# Mutational analysis of a minibinder against an Algoriphagus tetratricopeptide repeat protein

The target was a tetratricopeptide repeat protein from Algoriphagus. Its site was a largely helical surface, with an aromatic and aliphatic centre bordered by polar and acidic residues.

Target sequence: MSNLNRLRALHEFCETEPDNPFNWYALALEYQEHDPEKTSELFNKLLLEHPDYLPTYYPAAHFFSDQDDIEKALDIFEKGISLAKIQGETKTLNELSSALEMLKFENDLD

Starting 88-residue minibinder: SSILESIRKMKVALDGAEDQVKKNPDIIYSFLKAIAEGQGMTLEEAIEILKSKGVEVDYDPDFPISVEEALEIVKGLKEMVEEMEKAQ

The predicted pose of the binder on its target:
């Protein structure tokens, strides 16, 4: 049983309950290692249609950093940090902040 | 709180998952990964929590899982998410 069976099931699940960002998030994570074009599409969808869904931000920023879209990764980290502050999510705030600092260091930014 | 809102969205997804695992039991691996990562825990940490609840989890996404095994994981994940909710 392969990733293809999970993808089919997740797509059906997303169609059945399209307004739940968890479903689209689970689908994005499933594509993440295999299809960068679809992964990009799904993370962009989540960020546009569910900007208050905090779990998106860390994996999305990391994904775009891995695709060498550093400017987009920085923007996503910064937006996630702002959202984590608004939501009072201290653990997530610290994780996003540390990742942002590492990305800046790795790219000689300040 | 926004933690409670995120937990509620996971609960809704898990309620739908019971029907989906009957058709496609492998979907449970996607949910396990998504819940663990969404809570800032490693997959191994999430698996250990499920094992502590008596759920046998041998995580191998390339190996077939039975509907019965997938339903047990759904039940364990629901209990985990309920405990997260109560801790708020």
């Amino acid at each position: 049983m392969s990733n293809l069976n999970r993808l089919r099931a997740l797509h059906e699940f997303c169609e059945t309950e399209p307004d739940n960002p968890f479903n689209w998030y689970a689908l994005a994570l499933e594509y993440q290692e295999h299809d960068p074009e679809k992964t990009s599409e799904l993370f962009n969808k989540l960020l546009l249609e569910h900007p208050d869904y905090l779990p998106t931000y860390y994996p999305a920023a990391h994904f775009f950093s891995d695709q060498d879209d550093i400017e987009k990764a920085l923007d996503i980290f910064e937006k996630g940090i702002s959202l984590a502050k608004i939501q009072g999510e201290t653990k997530t705030l610290n994780e996003l902040s540390s990742a942002l600092e590492m990305l800046k260091f790795e790219n000689d930014l300040d | 709180s926004s933690i409670l809102e995120s937990i509620r969205k996971m609960k809704v997804a898990l309620d739908g998952a019971e029907d989906q695992v009957k058709k496609n039991p492998d979907i449970i691996y996607s949910f396990l990964k998504a819940i663990a990562e969404g809570q800032g825990m490693t997959l191994e940490e999430a698996i250990e929590i499920l094992k502590s609840k008596g759920v046998e989890v041998d995580y191998d996404p390339d190996f077939p899982i039975s509907v019965e095994e997938a339903l047990e994981i759904v039940k364990g994940l629901k209990e985990m998410v309920e405990e997260m909710e109560k801790a708020q």

All structures and binding outcomes described here were computed, not measured.

Initially, Ile27, Phe31, Ala34 and Ile35 of binder helix 3 covered a patch formed by target Ala9, Leu10, Phe13, Phe22, Tyr25 and Ala26. Binder helix 1 lay against target Asn20 and Phe22, while helix 2 reached target Glu12 and Phe13. Each mutant was made from, and compared with, the best design so far, termed the baseline.

## 1. S2A/S30V

For S2A/S30V, predicted binding was far lower, and the baseline was kept. Binder Ser2, in the N-terminal loop, had hydrogen-bonded to target Gln87, and Ser30, in binder helix 3, to target Glu30. Both replacements still touched the target but lacked the hydroxyl, suggesting that nonpolar contact did not make up for these bonds.

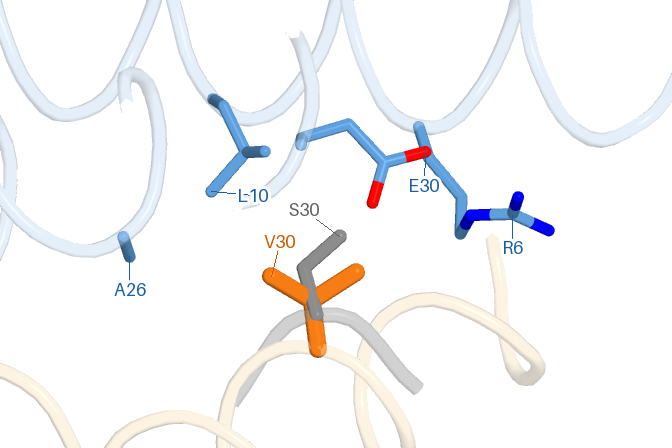
S30V is shown with the old side chain in gray, the new one in orange and target Arg6, Leu10, Ala26 and Glu30 in blue. Each close-up shows one of several predicted models, with close polar atoms joined by dashes; the text counts only contacts that most of the models share.

## 2. V12K/Q39M

The modelled interface after V12K/Q39M was plausibly more stable, and this mutant became the baseline. In binder helix 1, Lys12 rested against target Glu17, which valine had only grazed, perhaps benefiting from the opposite charge. Binder Gln20 also gained a hydrogen bond to the backbone of target Ala9. Binder residue 39 made no consistent contact in either form.

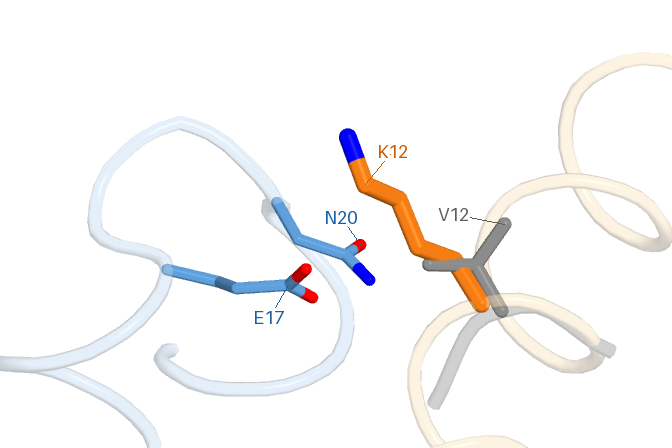
V12K is shown with target Glu17 and Asn20.

## 3. F31L/P61R

Under F31L/P61R, interaction with the target was predicted to be disfavoured, and neither mutation was kept. Binder Phe31 had spanned target Phe13 and Phe22, whereas the smaller leucine reached only Phe13. At binder loop position 61, a backbone hydrogen bond to target Arg6 disappeared. Either loss could have contributed.

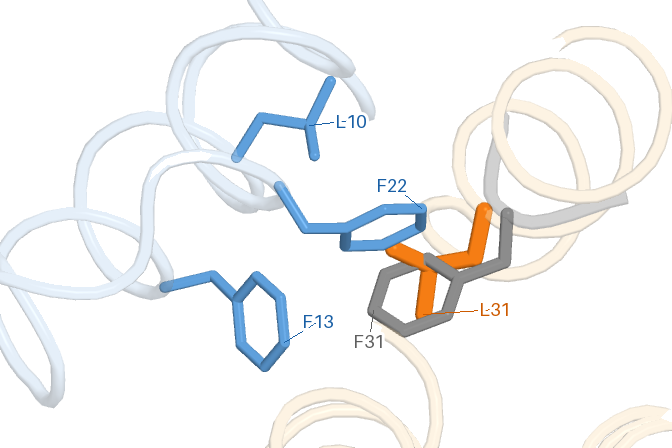
F31L is shown with target Leu10, Phe13 and Phe22.

## 4. K9R/K23D

Predicted engagement of the target by K9R/K23D waned sharply, so the baseline stood. Arg9 in binder helix 1 preserved the lysine's contacts with target Asn20 and Pro21. The likelier cause lay in binder helix 2, where replacing Lys23 with a short acidic residue removed a salt bridge to target Glu12.

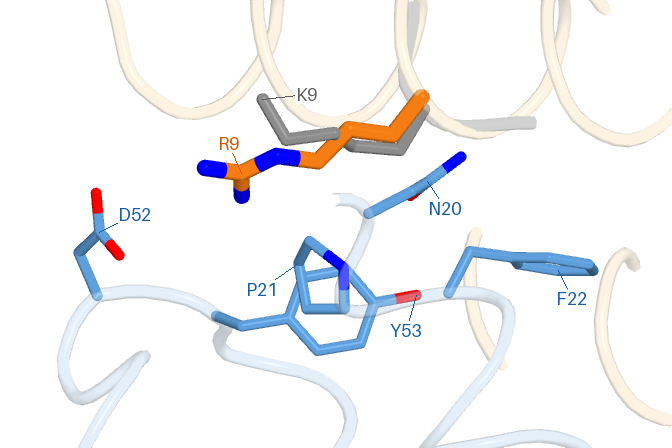
K9R is shown with target Asn20, Pro21, Phe22 and Tyr53.

## 5. S2G/D62S

In the predictions, S2G/D62S appeared neutral, and it was not adopted. Both binder loop residues had been marginal, with Ser2 brushing target Gln87 and Glu89, and Asp62 brushing target Ser2. Binder Gln20 lost its hydrogen bonds to target Ala9 and Glu12 at no evident cost.

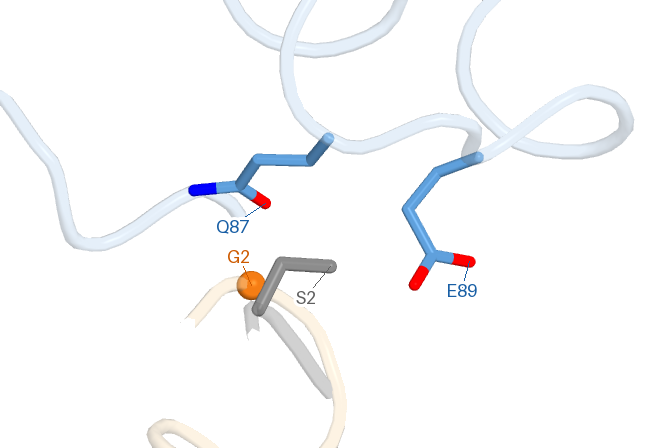
S2G is shown with target Gln87 and Glu89.

## 6. M10K/K12S

For M10K/K12S, computed binding was much lower, and the mutant was dropped. In binder helix 1, Met10 had rested on target Phe22, which lysine scarcely reached. Binder Ser12 hydrogen-bonded to target Glu17 but offered no positive charge. Moving that charge from the acidic edge towards the aromatic centre may have been unfavourable.

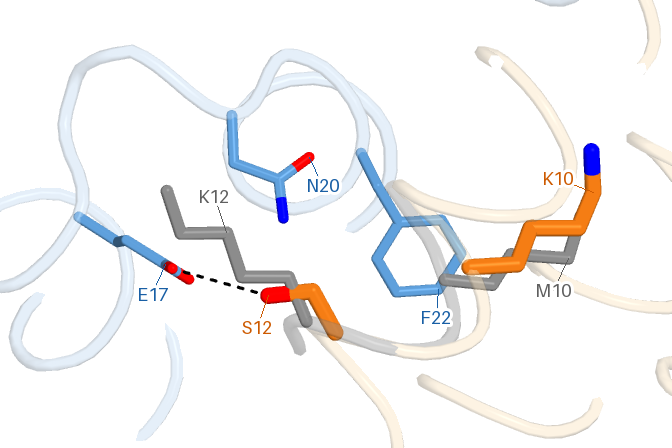
M10K and K12S are shown with target Glu17, Asn20 and Phe22.

## 7. K9Q/A34E

The modelled interface after K9Q/A34E was plausibly far less stable, leaving the baseline unchanged. Binder Lys9 had contacted target Asn20 and Pro21, and binder Ala34 had nestled among target Phe22, Tyr25 and Ala26. Burying a carboxylate in the latter spot would probably be costly, but the mutant could not be placed reliably on the target.

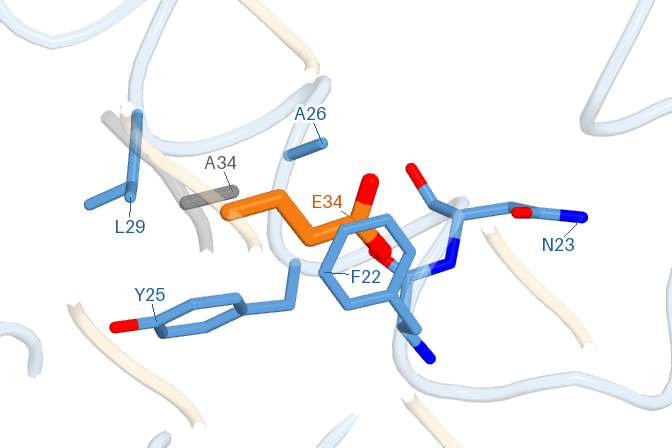
A34E, laid onto the earlier design's pose, is shown with target Phe22, Tyr25, Ala26 and Leu29.

## 8. K12Y/Q20R

Under K12Y/Q20R, the predicted interaction was strongly disfavoured, and the baseline was retained. Binder Tyr12 still touched target Glu17, but without a complementary charge. In binder helix 2, Arg20 stayed against target Phe13 and exchanged glutamine's hydrogen bonds to target Ala9 and Glu12 for a salt bridge to Glu17. These changes did not readily explain so large a decline.

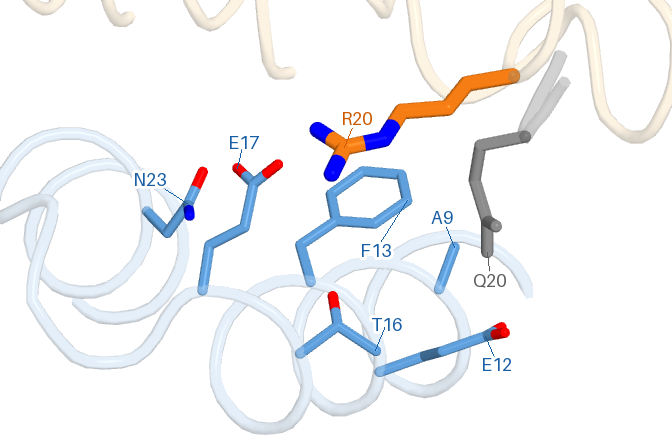
Q20R is shown with target Ala9, Glu12, Phe13 and Glu17.

## 9. S2P/E37Q

S2P/E37Q appeared to compromise predicted binding and was set aside. Both original residues had made only glancing contact. Binder Pro2 now lay against target Gln87, and Gln37 in binder helix 3 against target Leu29 and Pro59, while binder Gln20 lost its bond to target Ala9. The contacts offered no clear explanation.

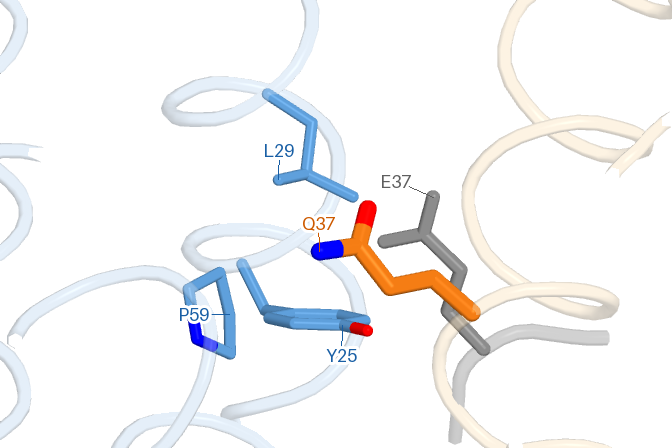
E37Q is shown with target Tyr25, Leu29 and Pro59.

## 10. K12M/G16S/Q20E/I35L

Computed engagement by K12M/G16S/Q20E/I35L waned steeply, and the baseline stood. No dependable binding arrangement emerged. The mutations removed binder Lys12 from beside target Glu17 and put an acid where binder Gln20 had bonded to target Glu12, so poorer charge complementarity was plausible. Changes to binder Gly16, near target Phe13, and binder Ile35, on target Phe22, could also have mattered.

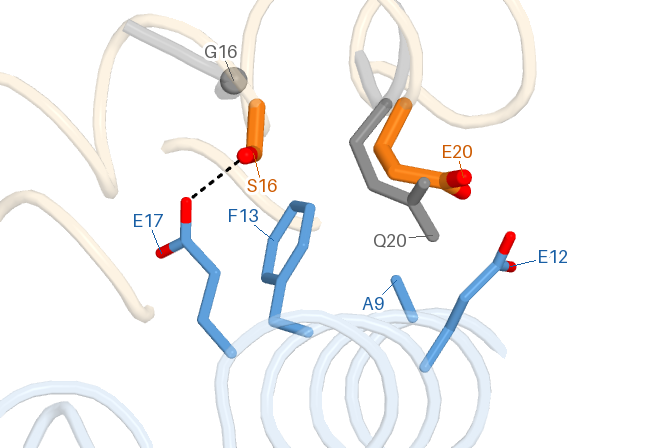
Q20E and G16S are shown with target Ala9, Glu12, Phe13 and Glu17.

## 11. K9N/Q20K/I27V/M39Q

For K9N/Q20K/I27V/M39Q, predicted binding was higher, and all four mutations entered the baseline, restoring binder Gln39. Binder Lys20 gave up glutamine's hydrogen bonds for a salt bridge to target Glu17, and binder Val27 kept isoleucine's contacts with target Ala9, Leu10 and Phe13. Binder residue 9 moved from target Asn20 and Pro21 to Tyr53, and binder Ser6 gained a hydrogen bond to target Glu89. Arginine had formed the same salt bridge in mutant 8, so that bridge alone did not explain the gain.

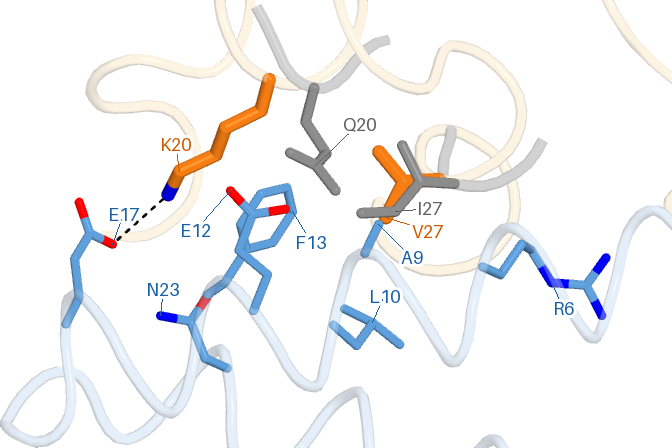
I27V and Q20K are shown with target Ala9, Leu10, Glu12, Phe13 and Glu17.

## 12. E5F/Y29F

The computed interface after E5F/Y29F was plausibly much less stable, and the mutant was discarded. In binder helix 1, Glu5 had touched target Gln87, whereas phenylalanine settled against target Phe22, Tyr25 and Pro55. Binder residue 29 remained on target Arg6. The binder shifted, perhaps drawn by the new ring at position 5, and lost hydrogen bonds to target Glu89 and Tyr25.

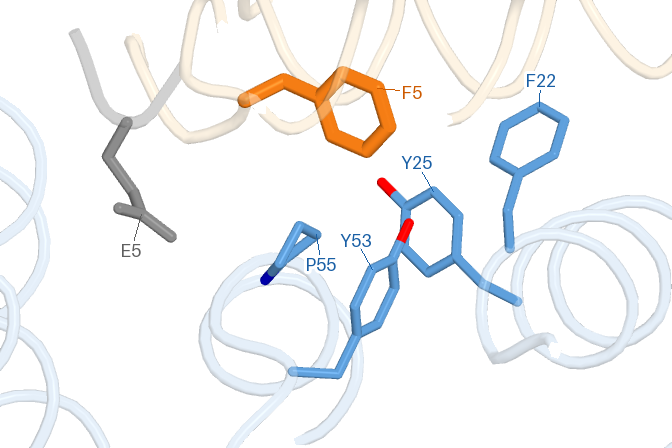
E5F is shown with target Phe22, Tyr25, Tyr53 and Pro55, with the old binder laid onto the new pose.

## 13. S6A/K23L

Under S6A/K23L, interaction was predicted to be heavily disfavoured, and the baseline was kept. The mutant's position on the target was uncertain. Alanine could not supply the side-chain hydrogen bond from binder Ser6 to target Glu89, nor leucine the salt bridge from binder Lys23 to target Glu12, suggesting that one or both helped anchor the complex.

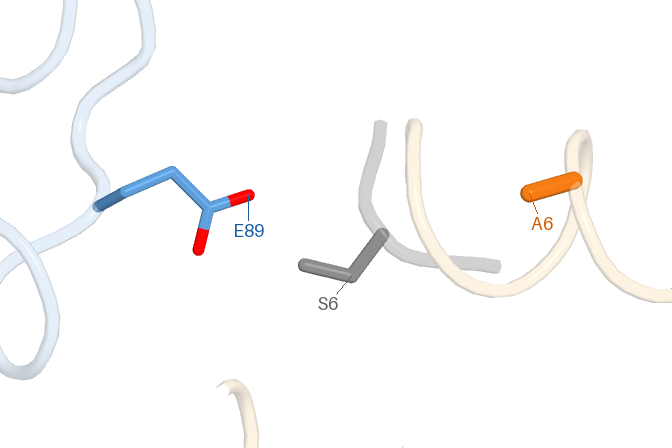
S6A, laid onto the earlier design's pose, is shown with target Glu89.

## 14. N9A/D26V/Y29Q/F31V

Modelled engagement by N9A/D26V/Y29Q/F31V waned severely, and nothing was carried forward. Binder Asn9 had touched target Tyr53. In binder helix 3, Asp26 had hydrogen-bonded to target Ser2 and Asn5, Tyr29 had leaned on target Arg6, and Phe31 had spanned target Phe13 and Phe22. Reduced aromatic packing was a possible cause, but the mutant yielded no reliable complex to examine.

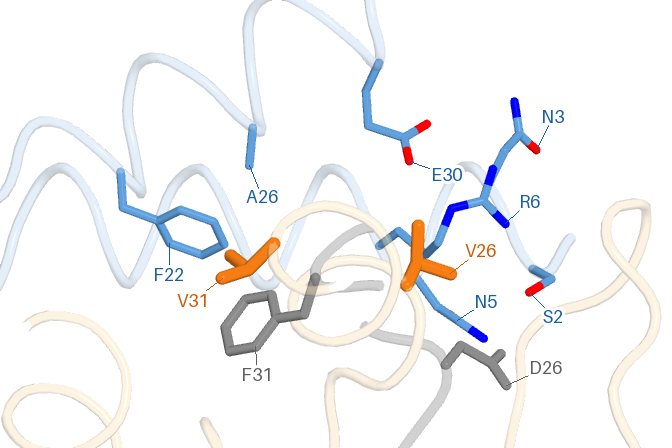
D26V and F31V, laid onto the earlier design's pose, are shown with target Ser2, Asn5, Arg6 and Phe22.

## 15. S2A/S30L

In the calculations, S2A/S30L appeared to compromise binding greatly, so the baseline remained. Binder Ala2 touched target Gly88. Binder Leu30 spread across target Leu10, Phe22, Ala26 and Leu29, but serine's hydrogen bond to target Glu30 was gone and the binder shifted. As in mutant 1, a small polar residue seemed preferable here, although both mutants also carried S2A.

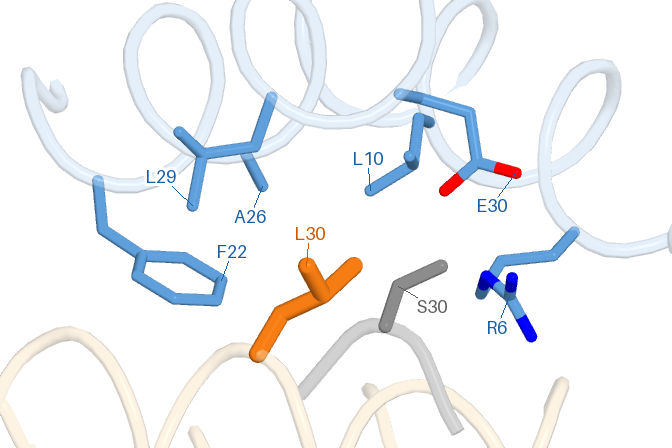
S30L is shown with target Leu10, Phe22, Ala26, Leu29 and Glu30.

## 16. S2T/I35K

For S2T/I35K, predicted binding was far lower, and neither mutation was retained. Binder residue 2 remained peripheral. Lys35 in binder helix 3 still touched target Phe22, but binder Asn9, Ala13 and Ser30 lost packing against target Tyr53, Phe22 and Leu10, respectively. A charge in place of isoleucine may have unsettled the hydrophobic centre.

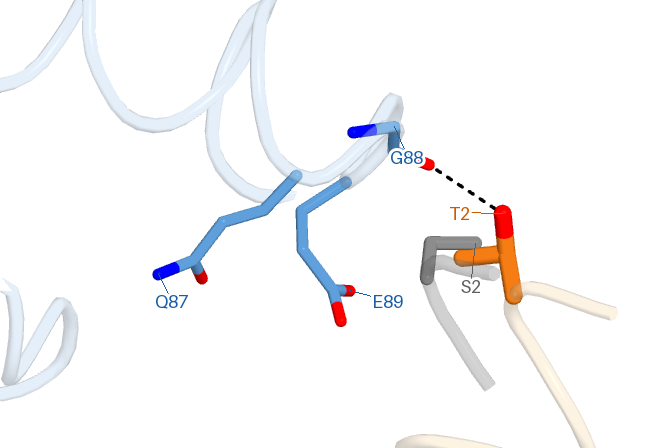
S2T is shown with target Gln87, Gly88 and Glu89.

## 17. A13I/F31I/A34I/F63N

The modelled interface after A13I/F31I/A34I/F63N was plausibly far less stable, and the baseline stood. The new isoleucines all kept contact with target Phe22, but binder Ile31 lost target Phe13, and binder Ile34 extended to target Leu29. Binder loop residue 63 stayed marginal. The binder moved and lost its salt bridge to target Glu12, possibly because branched side chains fitted poorly where alanines had allowed close approach.

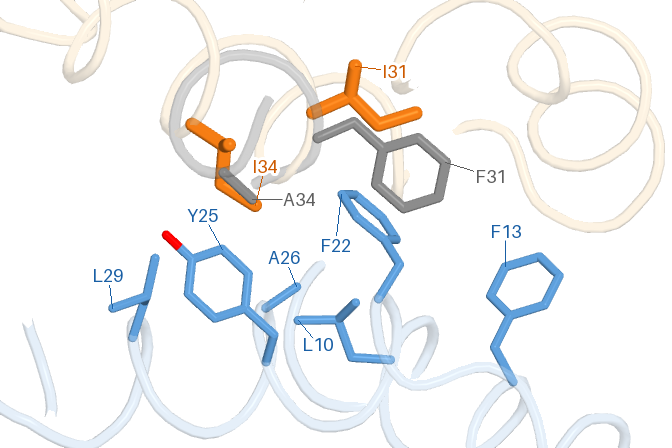
A34I and F31I are shown with target Phe13, Phe22, Tyr25, Ala26 and Leu29.

## 18. N24H/E37Y

Under N24H/E37Y, the predicted interaction was favoured, and this mutant became the baseline. Binder loop residue Asn24 had touched only target Ala9. Histidine kept that contact, reached target Phe13 and hydrogen-bonded to target Glu12, so a polar ring appeared to suit this boundary between aromatic and acidic surface. Binder Asp26 lost its bonds to target Ser2 and Asn5. Binder Tyr37, like glutamate, merely skimmed target Tyr25 and Leu29, although removing a negative charge could also have helped.

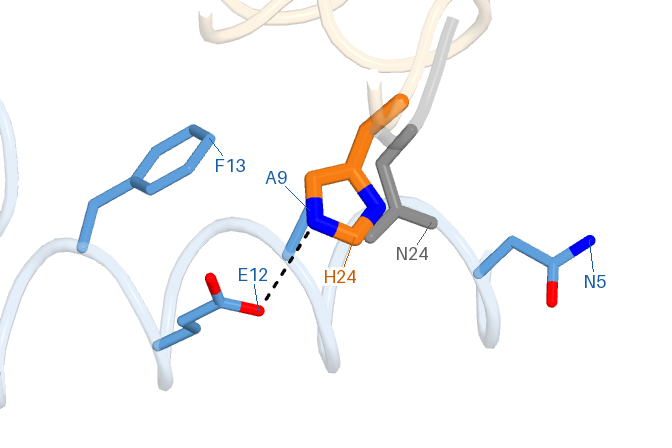
N24H is shown with target Asn5, Ala9, Glu12 and Phe13.

## 19. E45D/D62Y

E45D/D62Y appeared neutral for predicted binding and was not adopted. Residue 45 in binder helix 4 lost a faint contact with target Lys91, and binder loop residue 62 lost a hydrogen bond to target Ser2. Both outlying interactions seemed dispensable.

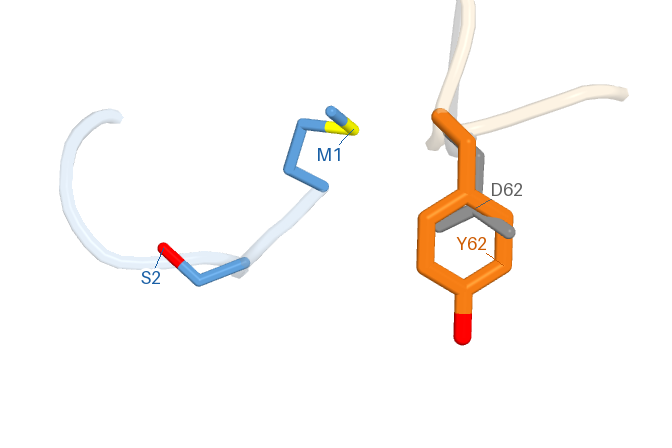
D62Y is shown with target Met1 and Ser2.

## Final design and target preferences

The best design was mutant 18, which was predicted to bind far better than the starting design and differed from it by K9N/V12K/Q20K/N24H/I27V/E37Y.

Final sequence: SSILESIRNMKKALDGAEDKVKKHPDVIYSFLKAIAYGQGMTLEEAIEILKSKGVEVDYDPDFPISVEEALEIVKGLKEMVEEMEKAQ

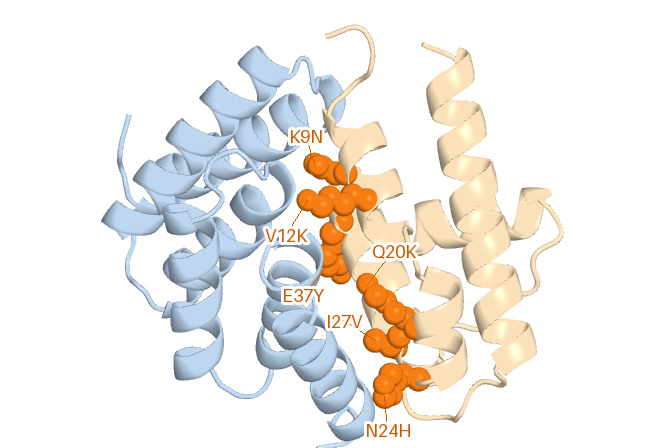
The whole final complex is shown with the target in pale blue, the binder in pale orange and the side chains that differ from the start as orange spheres.

Because mutations were always combined, preferences at single positions remained inferences. At the centre, the predictions favoured a closely fitted nonpolar binder face: Val27 over target Ala9, Leu10 and Phe13, an aromatic Phe31 across target Phe13 and Phe22, and small Ala13 and Ala34 with hydrophobic Ile35 around target Phe22.

Along the acidic edge formed by target Glu12 and Glu17, they favoured binder lysines at positions 12, 20 and 23 and histidine at 24. They also favoured small hydroxyl side chains at binder positions 6 and 30, hydrogen-bonded to target Glu89 and Glu30, respectively.

The predictions argued against placing charges at binder positions 10, 34 or 35, acids at 20 or 23, or a smaller aliphatic residue at 31. They also disfavoured extra hydrophobic bulk at binder positions 5, 30 or 34, which added local contacts but could come with a displaced binder and lost polar anchors.